The target is an outer membrane protein beta-barrel domain-containing protein from Pseudoalteromonas.

Target sequence: MKLQSFAACALLPFAFNINAAENTSLPIENNLAYSVYAGITTGGDELIDLEYENGPSQSIKAGGLINLGAGAKYTFNNLWSLQTNLGYHFDSDNADNADISFSRWALDIIPYYQINDAFKVGVGITYHLNTEFEVEMGSTIDAKTSFESSAGLVASVGYQFENPNSWVELRIVSISYNADKVTLDRAFGMSINETINNVDVPSIDGNHIGLTYHYVF

Starting minibinder sequence: DDARFKPTPFMMRLLRLAARHFSDKADVLIAADDDDDDDDDDVDGQIMILRRFIAAVDLLYDKYDQ

A model of the two together, with the target as the first chain:
């Protein structure tokens, strides 16, 4: 139940009430760090293929392509940290006659274990929401598919550069998407203006691998 | 540079679902129009658009063989 989930999330900030007056001294001065990140991803089912007159064919895939966002890392100790991210993950192709995109917001919750000064590994979850596939081609096509929110699994290996403001990670994500609604305003050159709810088609494979660069403030 | 769409299995499944939905909607509209004393030009135009969509999907399906 969504209301019960909100109540559980509201209790998390109060679980870290650490009292410096106890005999365990310590706050690590930088327990909390913020970052921005950008990455590139590949994988997943093909949603649409494009044949260009004078160029190679391209496709929009459910696991591609550009991943941008911001995050916060809370460091518990020398070994364990928790990364939370909010990002926008999209693939887009803009031909002279058409605009096509697949996009979603991503919320990550990933504990990391620090293997040594350079490497860490993480396993966590990602929650994708507002997942949409849009196709627009002048007066010929104007359509959108909306997908249900979906949870997925993340595994990561991170590398910390000598510069403390930069690290990079290789991520794999296991996730799938279920179509929910199709809005069809134009198709085959006709004005249709129909919405189809409760779409029942097989799920779309959104699995991907990617490389993500983080800049830490 | 212009592009042409090449259908994927996902696109074909969505088009088939839409064609089935529009076929069902057209049947409902035809039944409701038969119960009325006067034909409604807006309803007839709606039915024609839905039928044209269904025909276009059939042609695309024949061309690309899934």

All structures and binding outcomes here are computed predictions, not measurements.

The first variant changes the binder at Lys6Arg, Phe10Ile and Ala18Gly, and predicted affinity falls sharply. In the starting design, binder Phe10 sits on the first helix against the target's Leu47, Phe133, Phe147 and Ile204. Isoleucine may fill that hydrophobic patch poorly, and glycine may loosen the helix. The variant cannot be placed reliably on the target, so these are only guesses. The starting design remains the running best.

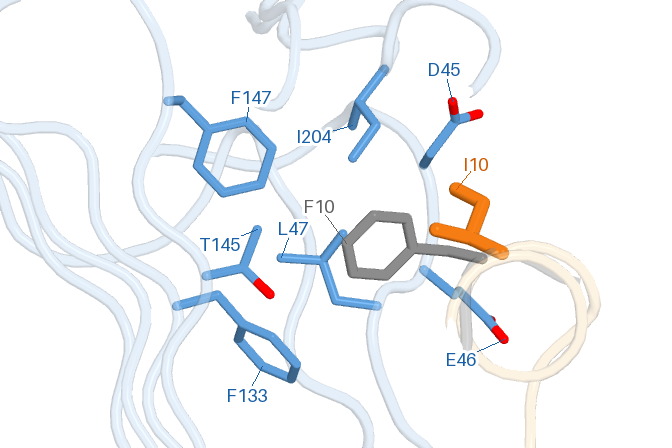
Phe10Ile, with the old side chain in gray, the new one in orange and target residues, including Leu47, Phe133 and Phe147, in blue. Only one of the repeated predictions is pictured each time, with dashes for its possible hydrogen bonds; the description keeps to bonds found in a majority of the models.

Asp2Ile, Ala3Val and Lys6His together leave predicted binding about the same. Binder Ile2 removes a negative charge near the target's Glu53 and Asp96, and Val3 adds contacts with target Leu50, Glu51 and Ala95. Farther along the binder's strand, His6 keeps the backbone hydrogen bond to target Asp49 but loses lysine's packing against Asp49 and Glu51. Gains and losses may cancel, or each may be small. None of the changes is kept.

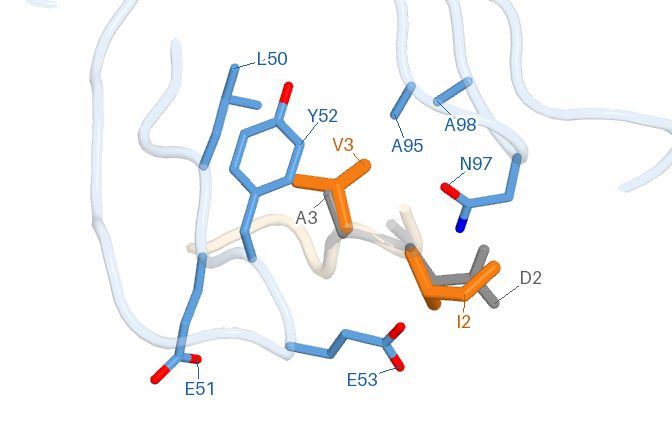
Ala3Val and Asp2Ile beside target Leu50, Tyr52, Glu53 and Asn97.

Combining Asp2Ile with Met11Thr and Leu50Phe is predicted to strengthen binding. Binder Ile2 again removes a like charge while preserving the backbone hydrogen bond to target Glu53. On the binder's second helix, Phe50 reaches target Glu194, whereas leucine had no lasting contact. Thr11 gives up most of methionine's contact with target Ile48. Less repulsion and the new packing could explain the gain, though neither is tested alone. All three changes enter the running best.

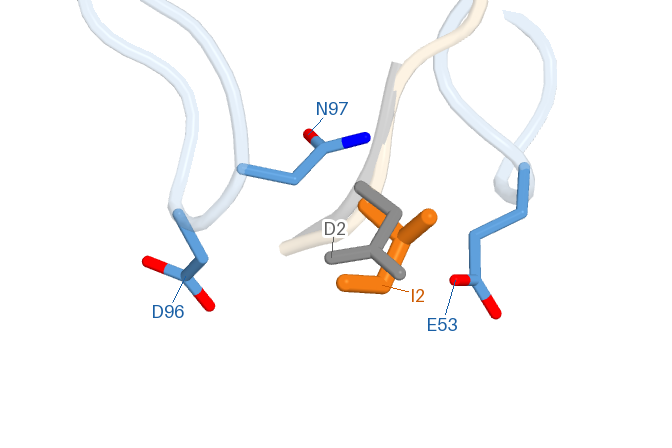
Asp2Ile near target Glu53, Asp96 and Asn97.

The calculation strongly disfavors Leu17Phe, Arg52Asn and Phe53Arg, and they are dropped. In the running best, Leu17 lies against the target around Ile196 and Val199, Arg52 meets target Met190, and Phe53 nestles among target Leu184, Ala187, Phe188 and Ile192. Putting a charged arginine into that last, oily cluster is a plausible cause, but there is no dependable model of the new complex to check.

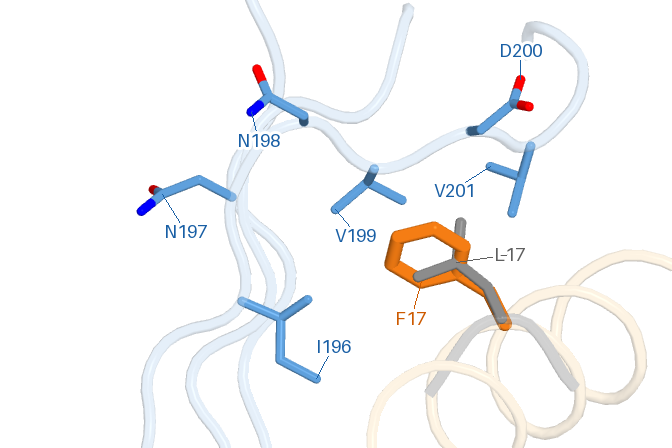
Leu17Phe with target Ile196, Val199, Asp200 and Val201.

With Lys6Leu, Ala18Ser and Ala56Asp, predicted affinity is essentially unchanged. Binder Leu6 loses a salt bridge to target Glu51 but holds the backbone bond to Asp49, and binder Arg4 picks up a bridge to the same glutamate, perhaps compensating. Ser18 only grazes the target, as alanine did, and Asp56 still rests on target Phe188. The running best stays as it is.

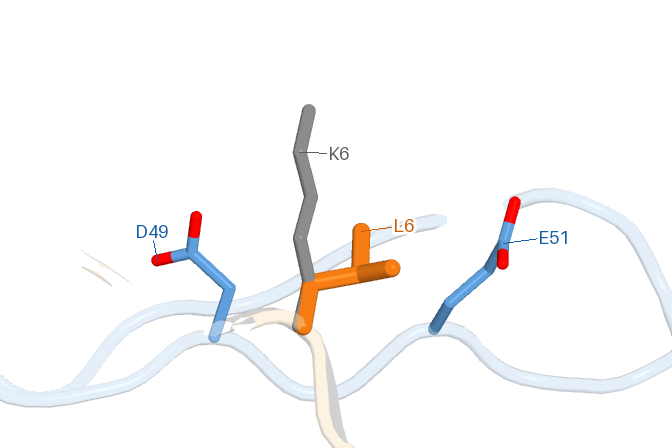
Lys6Leu beside target Asp49 and Glu51.

Next come Ala3Val and Leu17Tyr, and predicted affinity rises. Valine, a natural fit for a strand, extends the binder's packing to target Glu51 and Ala95. Tyr17 retains leucine's contacts with target Ile196, Val199, Asp200 and Val201, and adds a hydrogen bond to the backbone of Asn198. Tyrosine suits such a spot because it offers both a ring for packing and a polar tip. Since Ala3Val appeared earlier in a neutral variant, the tyrosine may matter more, although neither change is isolated. Both are carried forward.

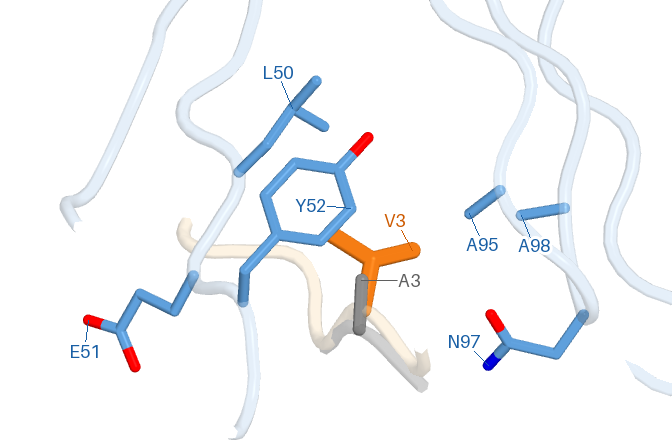
Ala3Val among target Leu50, Glu51, Tyr52 and Ala95.

A variant carrying Ala18Leu, Gln46Trp and Val57Ala is predicted to weaken binding greatly. Binder Leu18 reaches target Val182, and Trp46 trades a hydrogen bond to target Glu194 for packing there and on Ile192. But Ala57 lets go of target Phe188, binder Leu14 loses target Thr145 and Val201, and binder Tyr17 loses target Ile196. The added bulk may shift the first helix, buying new contacts at the cost of established ones. The variant is discarded.

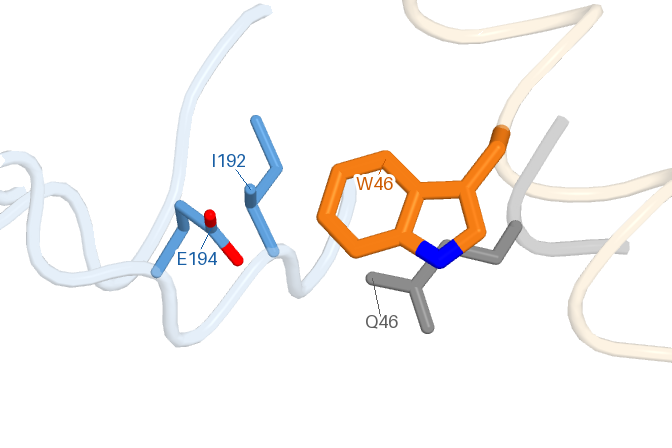
Gln46Trp next to target Ile192 and Glu194.

Lys6Ser and Leu14Lys lower predicted affinity and are not kept. Both form new hydrogen bonds, binder Ser6 to target Glu51 and binder Lys14 to target Thr145. The lysine also touches target Val182 in place of Val201. Position 6 has already changed in neutral variants, so the likelier cost is placing a charge beside these valines, where a hydrogen bond may not repay the loss of surrounding water.

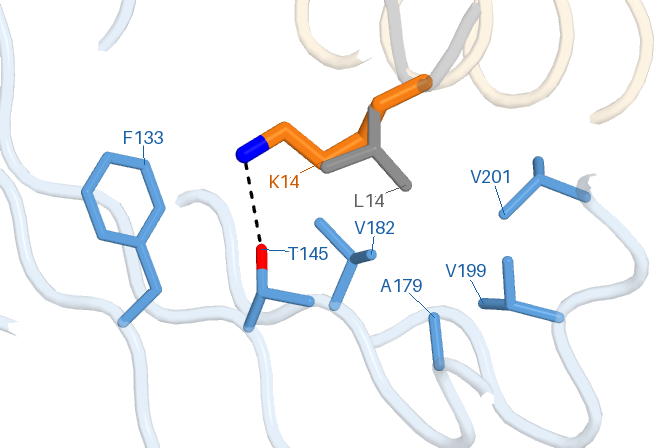
Leu14Lys with target Thr145, Val182 and Val201.

Under Ile49Trp and Phe53Lys, predicted affinity drops steeply, and no trustworthy binding arrangement emerges. Before the changes, binder Ile49 touches target Ile192, part of the hydrophobic cluster that binder Phe53 covers. Both variants that put a positive charge at position 53 fare badly, which suggests a need for a nonpolar side chain, although the bulky tryptophan could also contribute here. The running best stands.

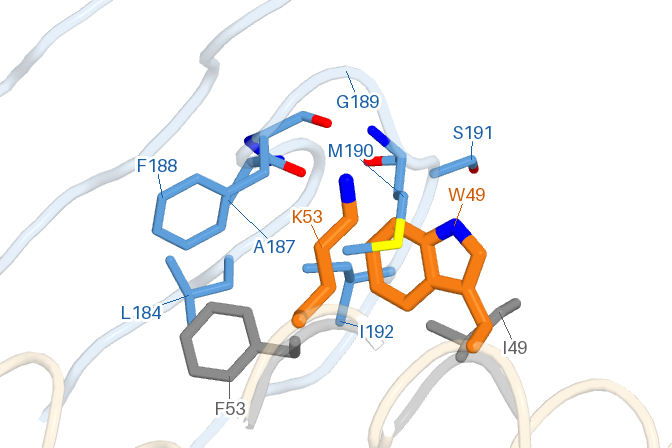
Phe53Lys and Ile49Trp, overlaid on the earlier design's pose, with target Leu184, Phe188 and Ile192.

The combination of Val3Asn, Arg4His and Tyr17His is disfavored by the calculation. Binder Asn3 gives up valine's packing around target Leu50 and Tyr52, and His4 loses the salt bridge to target Glu51. The binder's tip also rearranges, with Asp1 pairing with target Glu53 instead of Asp96. On the helix, His17 loses target Ile196 and the hydrogen bond to Asn198. Any of these losses could matter, and all three changes are set aside.

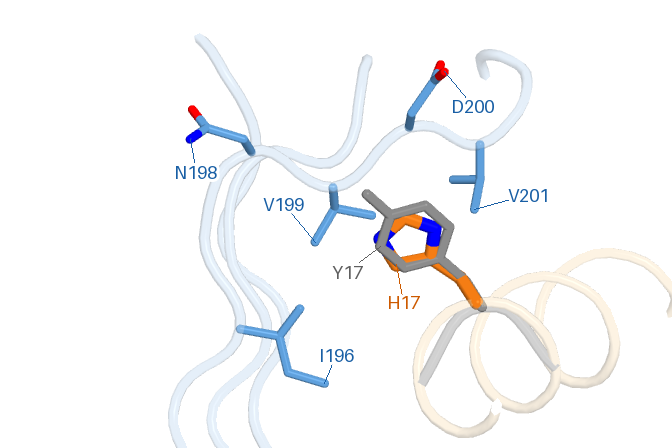
Tyr17His near target Ile196, Asn198 and Val199.

Pairing Lys6His with Thr8Met is predicted to weaken binding. Binder Thr8, in the loop after the strand, hydrogen-bonds to the backbone of target Glu46 and Leu47. Methionine extends the packing to target Asp49 and bonds to Leu47 through its own backbone, but the bond to Glu46 disappears. Binder His6 stops packing against target Asp49, and binder Phe10 exchanges target Phe133 for Val201. Threonine's small hydroxyl-bearing side chain may help seat this loop. Neither change is adopted.

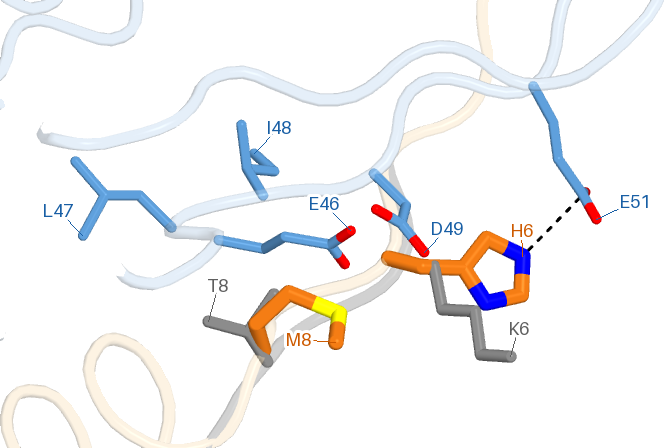
Thr8Met and Lys6His along target Glu46, Leu47, Asp49 and Glu51.

Phe5Leu, Leu14Trp and Val57Lys bring a large fall in predicted affinity and are rejected. In the running best, Phe5 covers a broad target patch that includes Ile48, Leu50, Ile100 and Met137. Leucine would offer less surface there, tryptophan might crowd target Thr145 and Val201, and lysine would put a charge by target Phe188. The modelled complex is too uncertain to separate these possibilities.

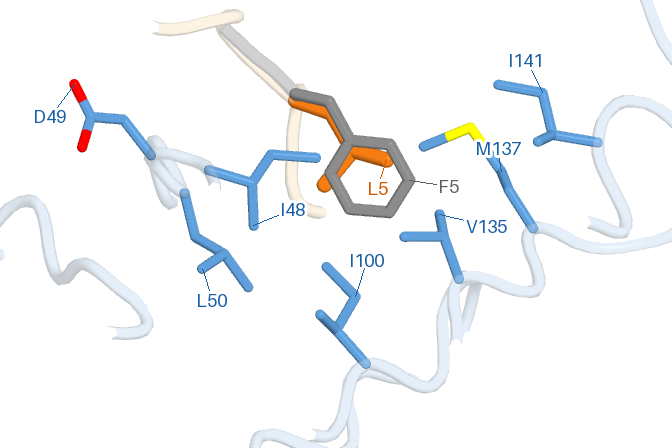
Phe5Leu among target Ile48, Leu50, Ile100 and Met137.

The set Leu14Tyr, Arg52Lys, Ala56Leu and Leu60His is heavily disfavored by the calculation, leaving the running best in place. The new contacts cannot be read with confidence. Previously, binder Arg52 touched target Met190, while binder Ala56 and Leu60 both met target Phe188. Disturbing these could hurt, but lysine, tryptophan and tyrosine at binder position 14 have now all accompanied losses, hinting that its site prefers a modest aliphatic side chain.

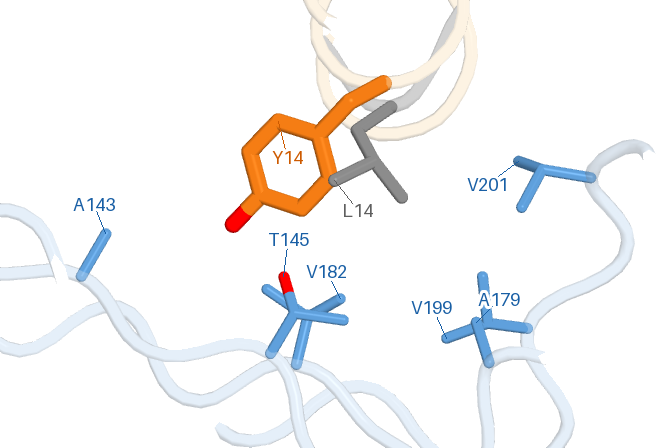
Leu14Tyr near target Thr145, Val182 and Val201.

With Ile2Leu, Phe10Tyr, Tyr17Asn and Val57Ala, predicted affinity falls. Binder Leu2 makes the same contacts as isoleucine, while Tyr10 loses target Phe133 and gains Val201. The shorter Asn17 hydrogen-bonds to the backbone of target Asp200 but sheds much of tyrosine's packing, and Ala57 only brushes target Phe188. Thinner hydrophobic coverage at these sites may outweigh the contacts gained elsewhere. These changes are left behind.

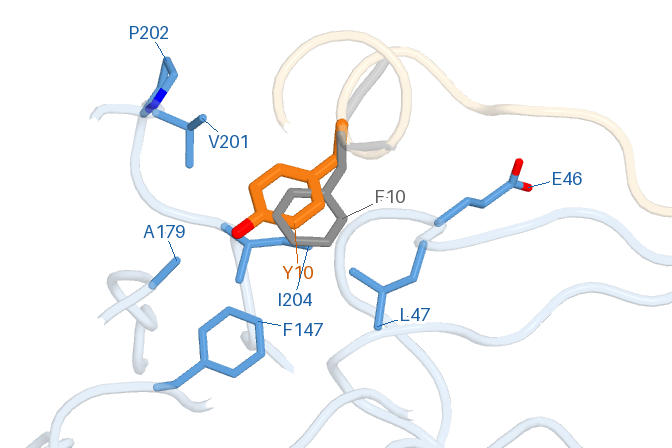
Phe10Tyr with target Leu47, Phe147, Val201 and Ile204.

A variant carrying Phe5Leu, Lys6His, His21Tyr and Ala56Glu is predicted to strengthen binding and becomes the running best. Binder Leu5 holds target Ile48, Leu50, Ile100 and Met137 while releasing Ala98, Val135 and Ile141. Binder His6 adds a hydrogen bond to target Glu51, and binder Thr11 now meets target Phe133. Tyr21 and Glu56 keep their predecessors' target partners, Ile196 and Phe188. The contacts do not clearly explain the gain. Phe5Leu and Lys6His each appeared in a disfavored variant too, so a group's outcome is a poor verdict on any one member.

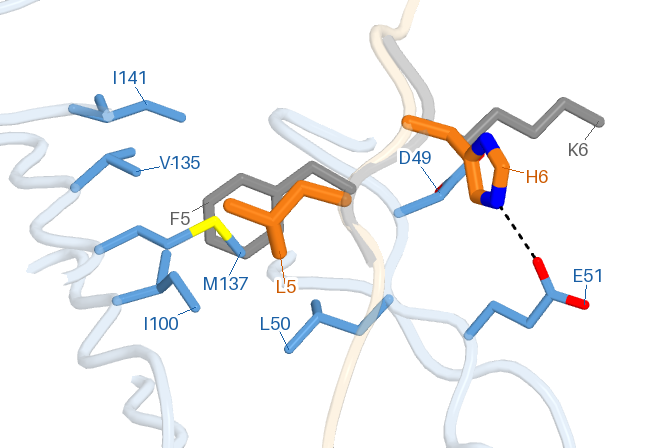
Phe5Leu and Lys6His beside target Asp49, Leu50, Glu51 and Ile100.

That design is the best overall, with predicted binding far stronger than at the start. It carries Asp2Ile, Ala3Val, Phe5Leu, Lys6His, Met11Thr, Leu17Tyr, His21Tyr, Leu50Phe and Ala56Glu.

Final sequence: DIVRLHPTPFTMRLLRYAARYFSDKADVLIAADDDDDDDDDDVDGQIMIFRRFIAEVDLLYDKYDQ

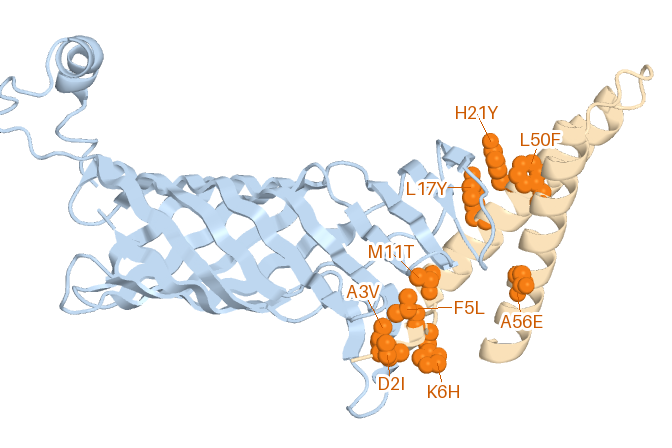
The final complex, with the target in pale blue, the binder in pale orange and side chains that differ from the start as orange spheres.

For this target, the predictions favor a short binder strand paired backbone to backbone with the target's Asp49 to Glu53 stretch, followed by helices that cover its hydrophobic patches. Because the changes came in groups, each preference is an inference. In and around the binder's strand, the favored pattern is an uncharged residue at position 2, valine at 3, arginine at 4 for target Glu51, leucine or phenylalanine at 5, and threonine at 8. Position 6 is more permissive, probably because its steadiest bond uses the backbone.

On the binder's helices, the predictions favor phenylalanine at 10, leucine at 14 and tyrosine at 17, with Phe53 and Val57 against target Phe188. Binder Phe22 also packs broadly but was never varied, and position 56 tolerates an acidic side chain. The things to avoid are positive charge at 14 or 53, large rings at 14, smaller polar residues at 17, trimming 57 to alanine, and added bulk that pulls the first helix from its existing contacts.